The surface that this binder covers on the Mss4-like protein from Rhabditidae centres on an exposed strand edge, bordered by a tryptophan, several acidic side chains and a hydrophobic patch near the amino terminus. Structures and binding effects alike are computational predictions, not experimental measurements.

Target sequence: MQVPLKLQLFAIKPQPANTPVNGKCEKVNKDDLINEDDRNLHKIVCRRCKSVIFPEDVVMTVDNQPYQLRVMTHQGKGAPSFEKISWWWYTESDMVFDTVGWQTIDKKKVLMCGDCELGPIGFRSEDNKKFWVAVERVKYEKS

Starting minibinder, 68 residues: EFFVKVKFEDKETPPGYIRNIRAKSEESLKELIKLLAEYRDFIKKIEFDPESKEKAEKLFEEYLKELQ

This is the structural model for those sequences.
């Protein structure tokens, strides 16, 4: 761990112990997620720890942009499962996130919850300037 | 209360984070800024609340100088 012990306080957050997480959210209706300006109507939060990933009104969706992500729920048997996801919250501004983490796994630049590390919830571009968060891998919290 | 949004990243292609960190009081904000200055090598961006930004940036720079 390169991060000093005192700084670890910023990265440590309780996680629900032994809480299973589905690989996908339930289906959602696009019109229920978008405000008048075509941005997120609700806070976008982690499915597990509920930390805010995006506050209200900061990101738009894109669709028809396929990318393979490993499923979030691993059953502990056989090769990891992947799924093709095409519907994303998209931003080119990193500082609109309230919470996010990233790392490279198997040559893919994946995103995860920055507090509890649940993921992958999305990916970022090779130049690190563009971010995609799967619409179906997060939850939505009315303020 | 006060918020400081910080982007942390190691020097190469390592894991990184963006966190929006809450300080419940002005005193806690000062301690957070001191801690951020101590670990400046891991910090890529900082955004302070507009209401306290000028004071917070000045204090951050003062702590950086003390570490020299």
């Amino acid at each position: 761990m390169q991060v000093p012990l005192k700084l670890q306080l910023f990265a440590i957050k309780p996680q629900p112990a032994n809480t299973p997480v589905n690989g996908k959210c339930e289906k959602v209706n696009k019109d229920d997620l978008i405000n008048e300006d075509d941005r997120n109507l609700h806070k976008i939060v982690c499915r597990r720890c509920k930390s805010v990933i995006f506050p209200e009104d900061v990101v738009m969706t894109v669709d028809n942009q396929p990318y393979q992500l490993r499923v979030m729920t691993h059953q502990g048997k056989g090769a990891p499962s992947f799924e093709k996801i095409s519907w994303w919250w998209y931003t080119e501004s990193d500082m609109v996130f309230d919470t996010v983490g990233w790392q490279t796994i198997d040559k893919k630049k994946v995103l995860m919850c920055g507090d509890c590390e649940l993921g992958p919830i999305g990916f970022r571009s090779e130049d690190n300037k563009k971010f995609w968060v799967a619409v179906e891998r997060v939850k939505y919290e009315k303020s | 209360e006060f918020f400081v949004k910080v982007k942390f990243e190691d020097k190469e292609t390592p894991p990184g984070y963006i966190r929006n960190i809450r300080a419940k009081s002005e005193e806690s904000l000062k301690e957070l800024i001191k801690l951020l200055a101590e670990y400046r090598d891991f910090i890529k961006k900082i955004e302070f609340d507009p209401e306290s930004k000028e004071k917070a940036e000045k204090l951050f720079e003062e702590y950086l100088k003390e570490l020299q």

The binder's second strand pairs with the backbone of target Asp98, Val100 and Trp102. Its first and third strands reach target Asp94 and Met95, and its first helix covers the hydrophobic patch. Each candidate is made from, and compared with, the current lead, meaning the best design so far. Replaced residues belong to the binder, and their contact partners to the target.

The first candidate carries R19K and S28Q. Arg19, on the second strand, forms a salt bridge with Asp115, touches Ala11 and hydrogen-bonds to the Phe10 backbone; helical Ser28 has no steady partner. Computed binding goes up, making this the current lead. Lys19 keeps the bridge and bonds to the Gly114 backbone, while Gln28 grazes Phe10. The shorter cation may fit this loop better, though neither replacement is tested alone.

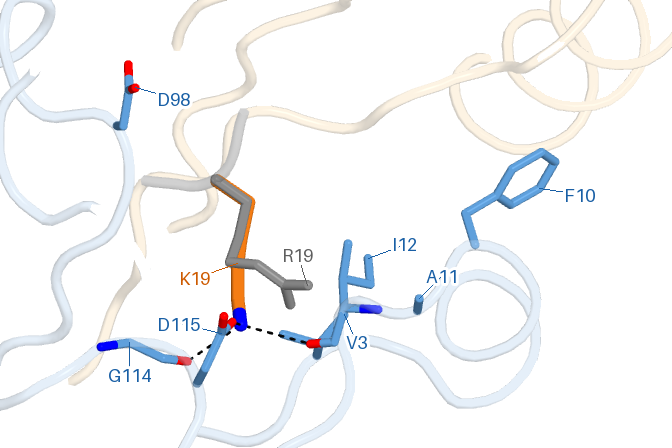
R19K is shown with the old side chain gray, the new one orange and target residues, including Gly114 and Asp115, blue. Throughout, dashed lines are the polar contacts of just the one model drawn; the text follows the consensus of the predictions, so the two can differ.

Next come Y17I, K19R, Y39F and E47F. Beside Lys19, Tyr17 touches Val3, Gly101 and Gly114 and hydrogen-bonds to Glu117; helical Tyr39 meets Pro4 and Lys6, and third-strand Glu47 meets Met95. The set is predicted to impair binding. Both phenylalanines retain some contact, but Ile17 and Arg19 lose the bonds to Glu117 and Gly114, a plausible cost.

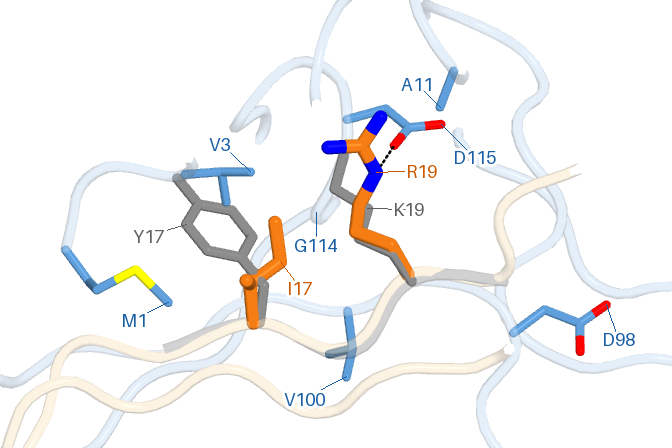
Y17I and K19R appear with target Val3, Gly114 and Asp115.

I18M, R22L, L35Y and L36P span the second strand and helix. Ile18 nestles among Asp94, Met95, Phe97, Val100 and Trp102; Arg22 grazes Phe10, and the leucines meet Lys6 and Leu7. Computed binding goes down sharply, and the binder cannot be placed reliably. Proline, lacking an amide hydrogen, may break the helix.

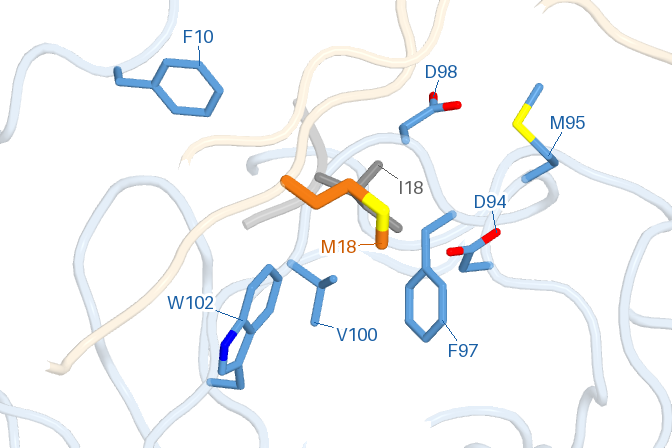
I18M is shown among target Phe97, Val100 and Trp102.

Y17H, I18R and K19E alter the residues facing Glu117, Phe97 and Asp115, while E38K changes a helix position without steady contact. This candidate is predicted to impair binding severely, and no dependable complex emerges. Arginine in a largely hydrophobic site and glutamate beside an aspartate are both likely liabilities.

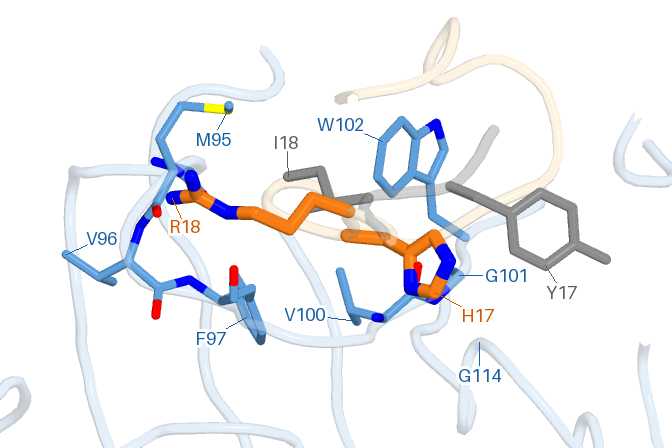
I18R and Y17H are laid onto the earlier pose near target Phe97, Trp102 and Gly114.

Another candidate combines E9L, P15M, G16L and Y39M. First-strand Glu9 bonds to Trp102 and Arg124, Pro15 touches Met1 and Gln103, Gly16 pairs with the Trp102 backbone, and Tyr39 meets Pro4 and Lys6. Computed binding goes far down, leaving the arrangement uncertain. Lost polar bonds and crowding near target Trp102 could both contribute.

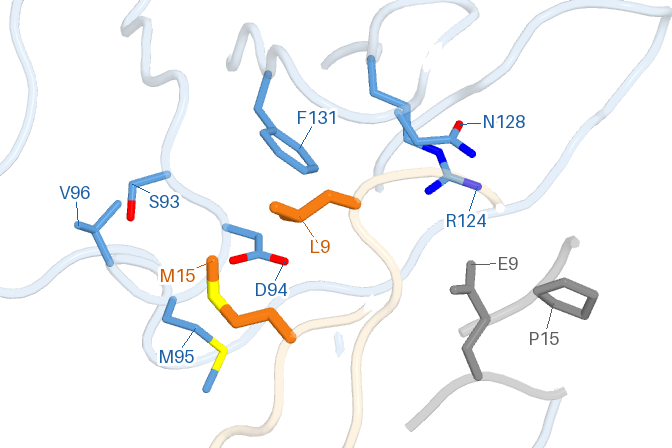
P15M and E9L are overlaid on the earlier pose with target Asp94, Met95 and Arg124.

P15T comes with three helix replacements, Q28H, L35K and Y39S. Pro15 rests against Met1 and Gln103, while the helix residues collectively reach Pro4, Lys6 and Phe10. The combination is predicted to impair binding greatly. The binder shifts, the new side chains make glancing contact at most, and binder Lys5 and Glu9 lose links to Asp98, Trp102 and Arg124. A more polar helix face may seat poorly.

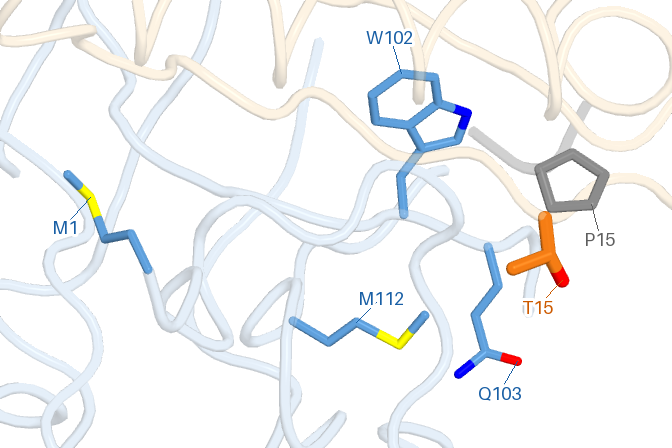
P15T appears beside target Trp102, Gln103 and Met112.

Y17F, K19R, I21F and Q28E change the partners of Glu117 and Asp115 and two residues near Phe10. Computed binding stays about level, so the current lead stands. Arg19 keeps the salt bridge, Phe17 turns to the target's first three residues, and Phe21 meets Val3, Leu7 and Phe10. Added packing may offset lost hydrogen bonds.

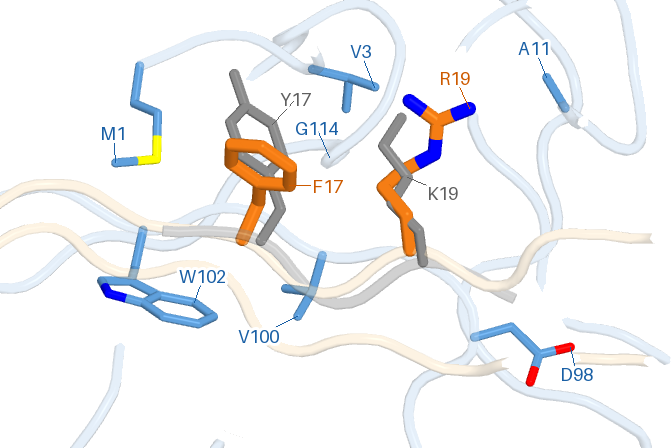
Y17F and K19R are drawn with target Met1, Val3 and Gly114.

P15V and F42Y replace the proline touching Met1 and Gln103 and a helix residue now without a steady partner. The pair is predicted to improve binding and is carried forward. Val15 only brushes Trp102, Gln103 and Met112, Tyr42 gains no partner, and binder Glu9 loses its bridge to Arg124. These contacts do not explain the gain.

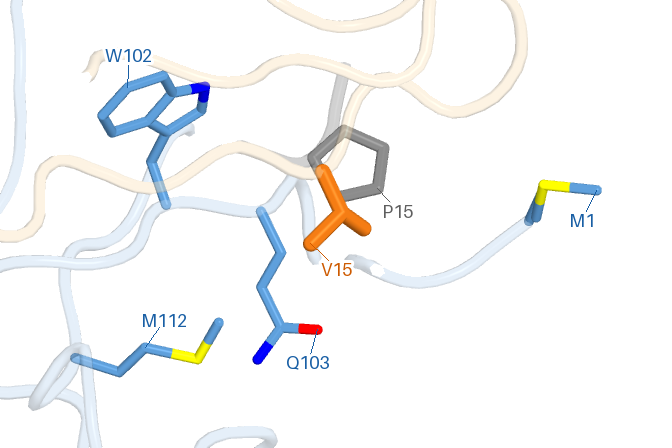
P15V is shown with target Met1, Trp102, Gln103 and Met112.

I18V shortens the side chain between Phe97 and Trp102, and E47Q neutralizes the one against Met95. Predicted binding hardly changes, and the candidate is set aside. Both residues keep their partners, suggesting that valine, branched at the beta carbon like isoleucine, suits the same site.

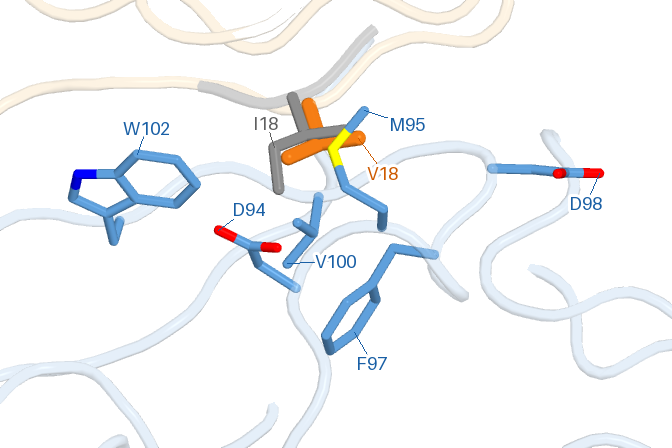
I18V sits among target Phe97, Val100 and Trp102.

E47Q returns with F2Y, P14G and Y39T. Glu47 touches Met95 and Pro14 skims Trp102, Gln103 and Arg124; Phe2 and Tyr39 have no lasting contact here. Computed binding goes up, and all four enter the current lead. The Gly14 backbone hydrogen-bonds to Trp102, Thr39 brushes Leu9 and Phe10, Gln47 grazes Met95, and Tyr2 stays free. Removing proline may free the backbone to bond, though its share is not isolated.

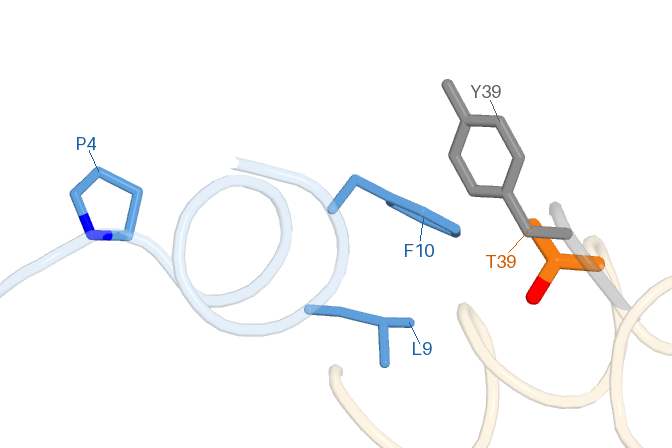
Y39T appears near target Pro4, Leu9 and Phe10.

E9K reverses the charge of a residue hydrogen-bonded to Trp102, while I21F enlarges one now lacking steady contact. Together they are predicted to impair binding. The binder moves, Phe21 reaches Leu7 and Phe10, and Lys9 merely grazes Met1. Lysine cannot accept the indole's hydrogen bond, which may explain the loss.

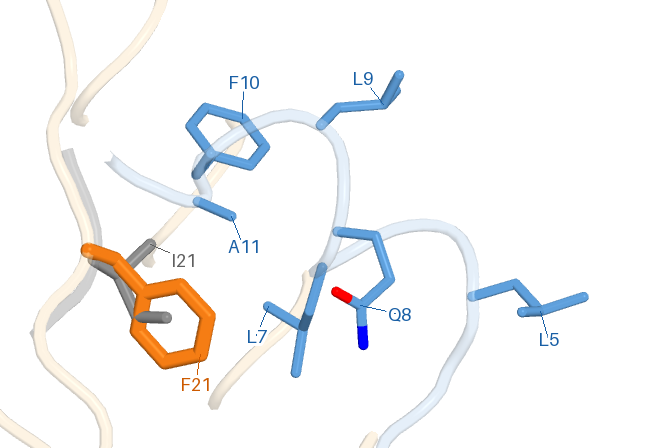
I21F is drawn with target Leu7, Leu9 and Phe10.

In N20I and L36T, the original asparagine pairs with Asp98 and the leucine has no steady partner. Computed binding is essentially unchanged, and neither is kept. Thr36 brushes Phe10, and Ile20 preserves the pairing, presumably because that bond uses only backbone atoms.

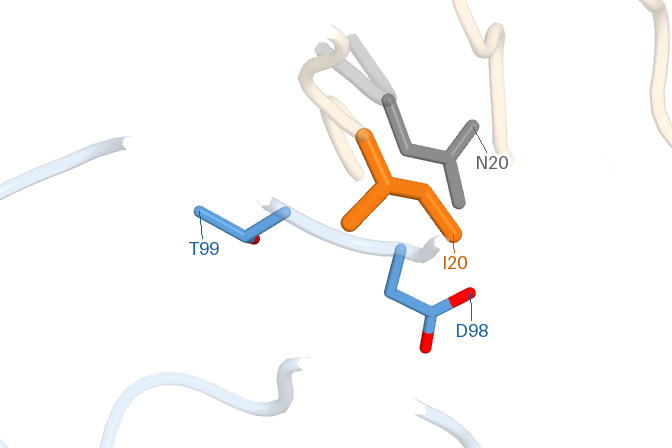
N20I lies beside target Asp98 and Thr99.

L35K and K45E affect a leucine against Leu9 and Phe10 and a third-strand lysine against Met95. Predicted binding holds steady, as does the current lead. Lys35 retains Phe10, and Glu45 retains Met95 despite nearby acidic Asp94. Their methylene groups may supply enough packing.

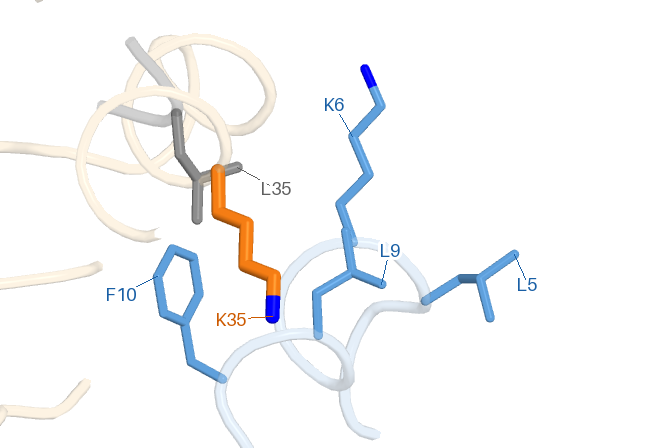
L35K is shown with target Lys6, Leu9 and Phe10.

E9S and N20D alter the hydrogen-bond partners of Trp102 and Asp98. Computed binding goes down. Ser9 loses its bond, while Asp20 keeps the backbone pairing but puts one carboxylate near another. Short reach, repulsion or both could be responsible.

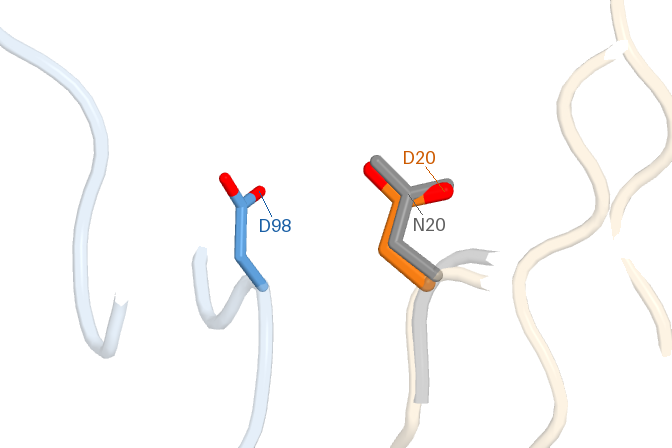
N20D faces target Asp98.

G16R, N20L, K45Y and Q47L change two residues paired with the Trp102 and Asp98 backbones and two beside Met95. They are predicted to impair binding substantially. Both pairings persist, and Tyr45 and Leu47 stay near Met95, but Arg16 lies against Trp102 close to positive Arg124, and binder Glu9 loses its hydrogen bond. As with leucine earlier, position 16 may have little room for a side chain.

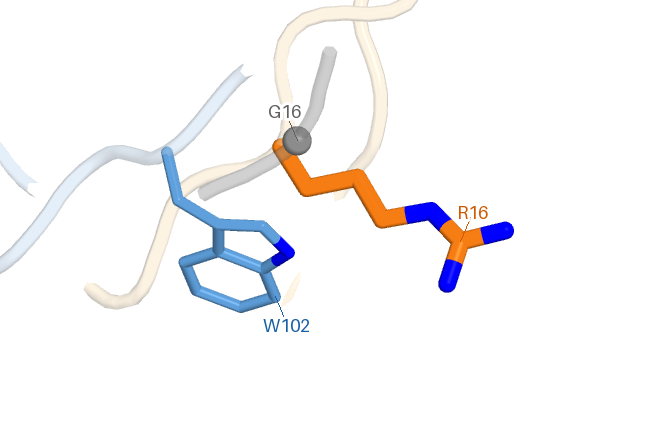
G16R appears beside target Trp102.

K7R and L32V replace a first-strand lysine that bridges to Asp94 and touches Trp102, and a helix leucine without steady contact. Computed binding goes down with this pair. Arg7 keeps both partners and Val32 gains none, so the contacts leave the decline unexplained.

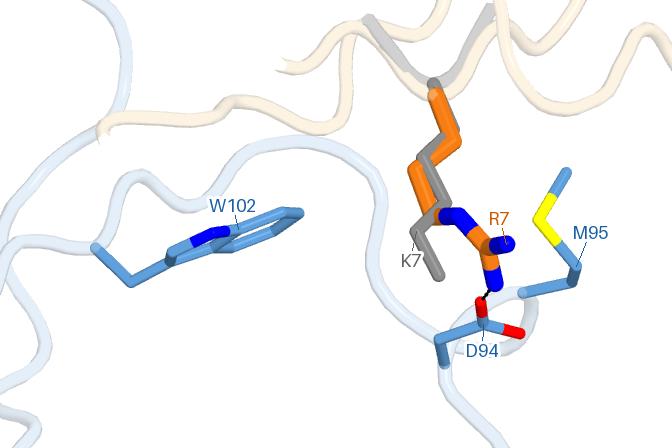
K7R is drawn with target Asp94, Met95 and Trp102.

V6E and Y17N follow. Val6 has no regular target partner, whereas Tyr17 now touches Ile12, Gly101, Met112 and Gly114 and bonds to Glu117. Computed binding goes down steeply, with no trustworthy placement. Losing the ring may empty its site, and glutamate may destabilize the binder's own sheet.

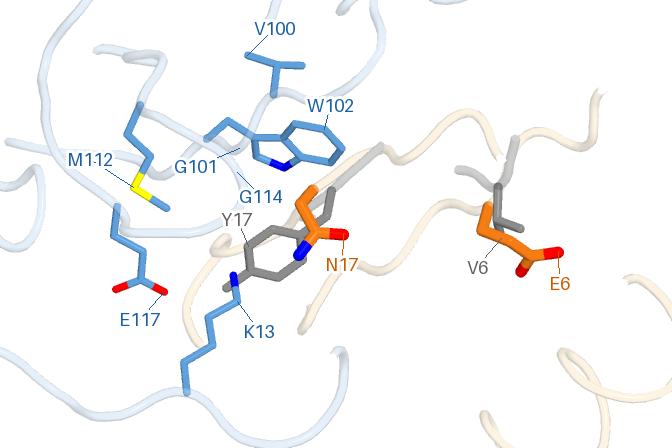
Y17N and V6E are shown with target Gly101, Met112 and Glu117.

I18M and I21H change the isoleucine against Phe97, Val100 and Trp102 and another without steady contact. The candidate is predicted to impair binding markedly. His21 bonds to the Leu9 backbone, and Met18 keeps its strand pairing but lies only against Asp94 and Met95. The unbranched chain probably fills the hydrophobic site poorly.

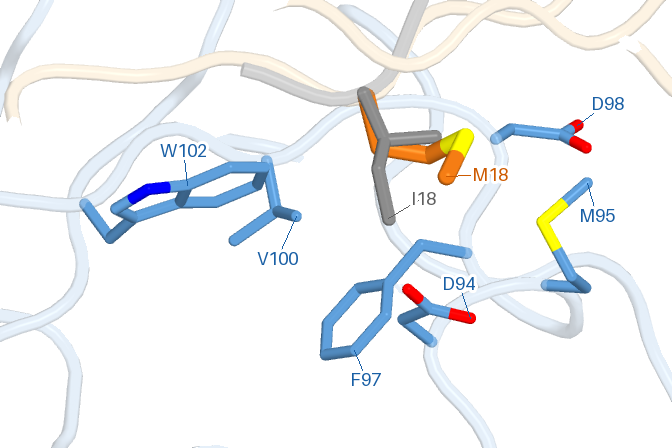
I18M appears among target Asp94, Met95, Phe97 and Trp102.

Y17F removes the hydroxyl bonded to Glu117, and I21F enlarges the unengaged isoleucine. Computed binding remains about the same, and the current lead is retained. In a shifted pose, Phe17 meets Met1 and Val3 while Phe21 meets Leu7 and Phe10, perhaps trading old contacts for comparable new ones.

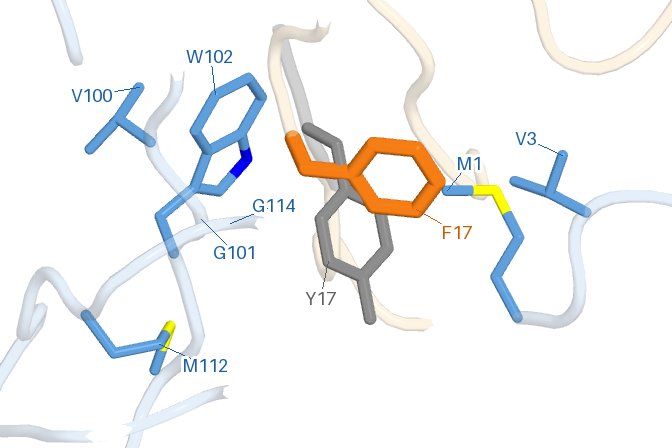
Y17F is shown with target Met1, Val3, Gly101 and Met112.

The best design overall carries F2Y, P14G, P15V, R19K, S28Q, Y39T, F42Y and E47Q. Together they are predicted to improve binding greatly over the start, and the interface is modelled with confidence.

Final sequence: EYFVKVKFEDKETGVGYIKNIRAKSEEQLKELIKLLAETRDYIKKIQFDPESKEKAEKLFEEYLKELQ

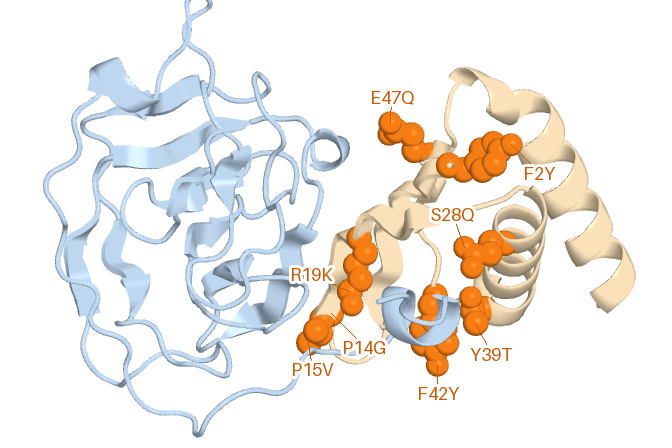
The final complex shows the target in pale blue, the binder in pale orange and side chains differing from the start as orange spheres.

Against this target, the predictions favor a binder strand whose positions 16, 18 and 20 pair with the backbone of Trp102, Val100 and Asp98. Along it they favor glycine at 14 and 16, an aromatic ring at 17, isoleucine or valine at 18, and lysine at 19 facing target Asp115. On the neighboring strand, binder Lys5 and Lys7 complement target Asp98 and Asp94, while binder Glu9 accepts a hydrogen bond from target Trp102. Binder positions 20, 35 and 45 appear more tolerant.

Because replacements come in groups, the warnings are inferences. The predictions disfavor bulk at binder position 16, methionine or arginine at 18, acids at 19 or 20, proline within the helix, and loss of either the glutamate at 9 or the six-membered ring at 17.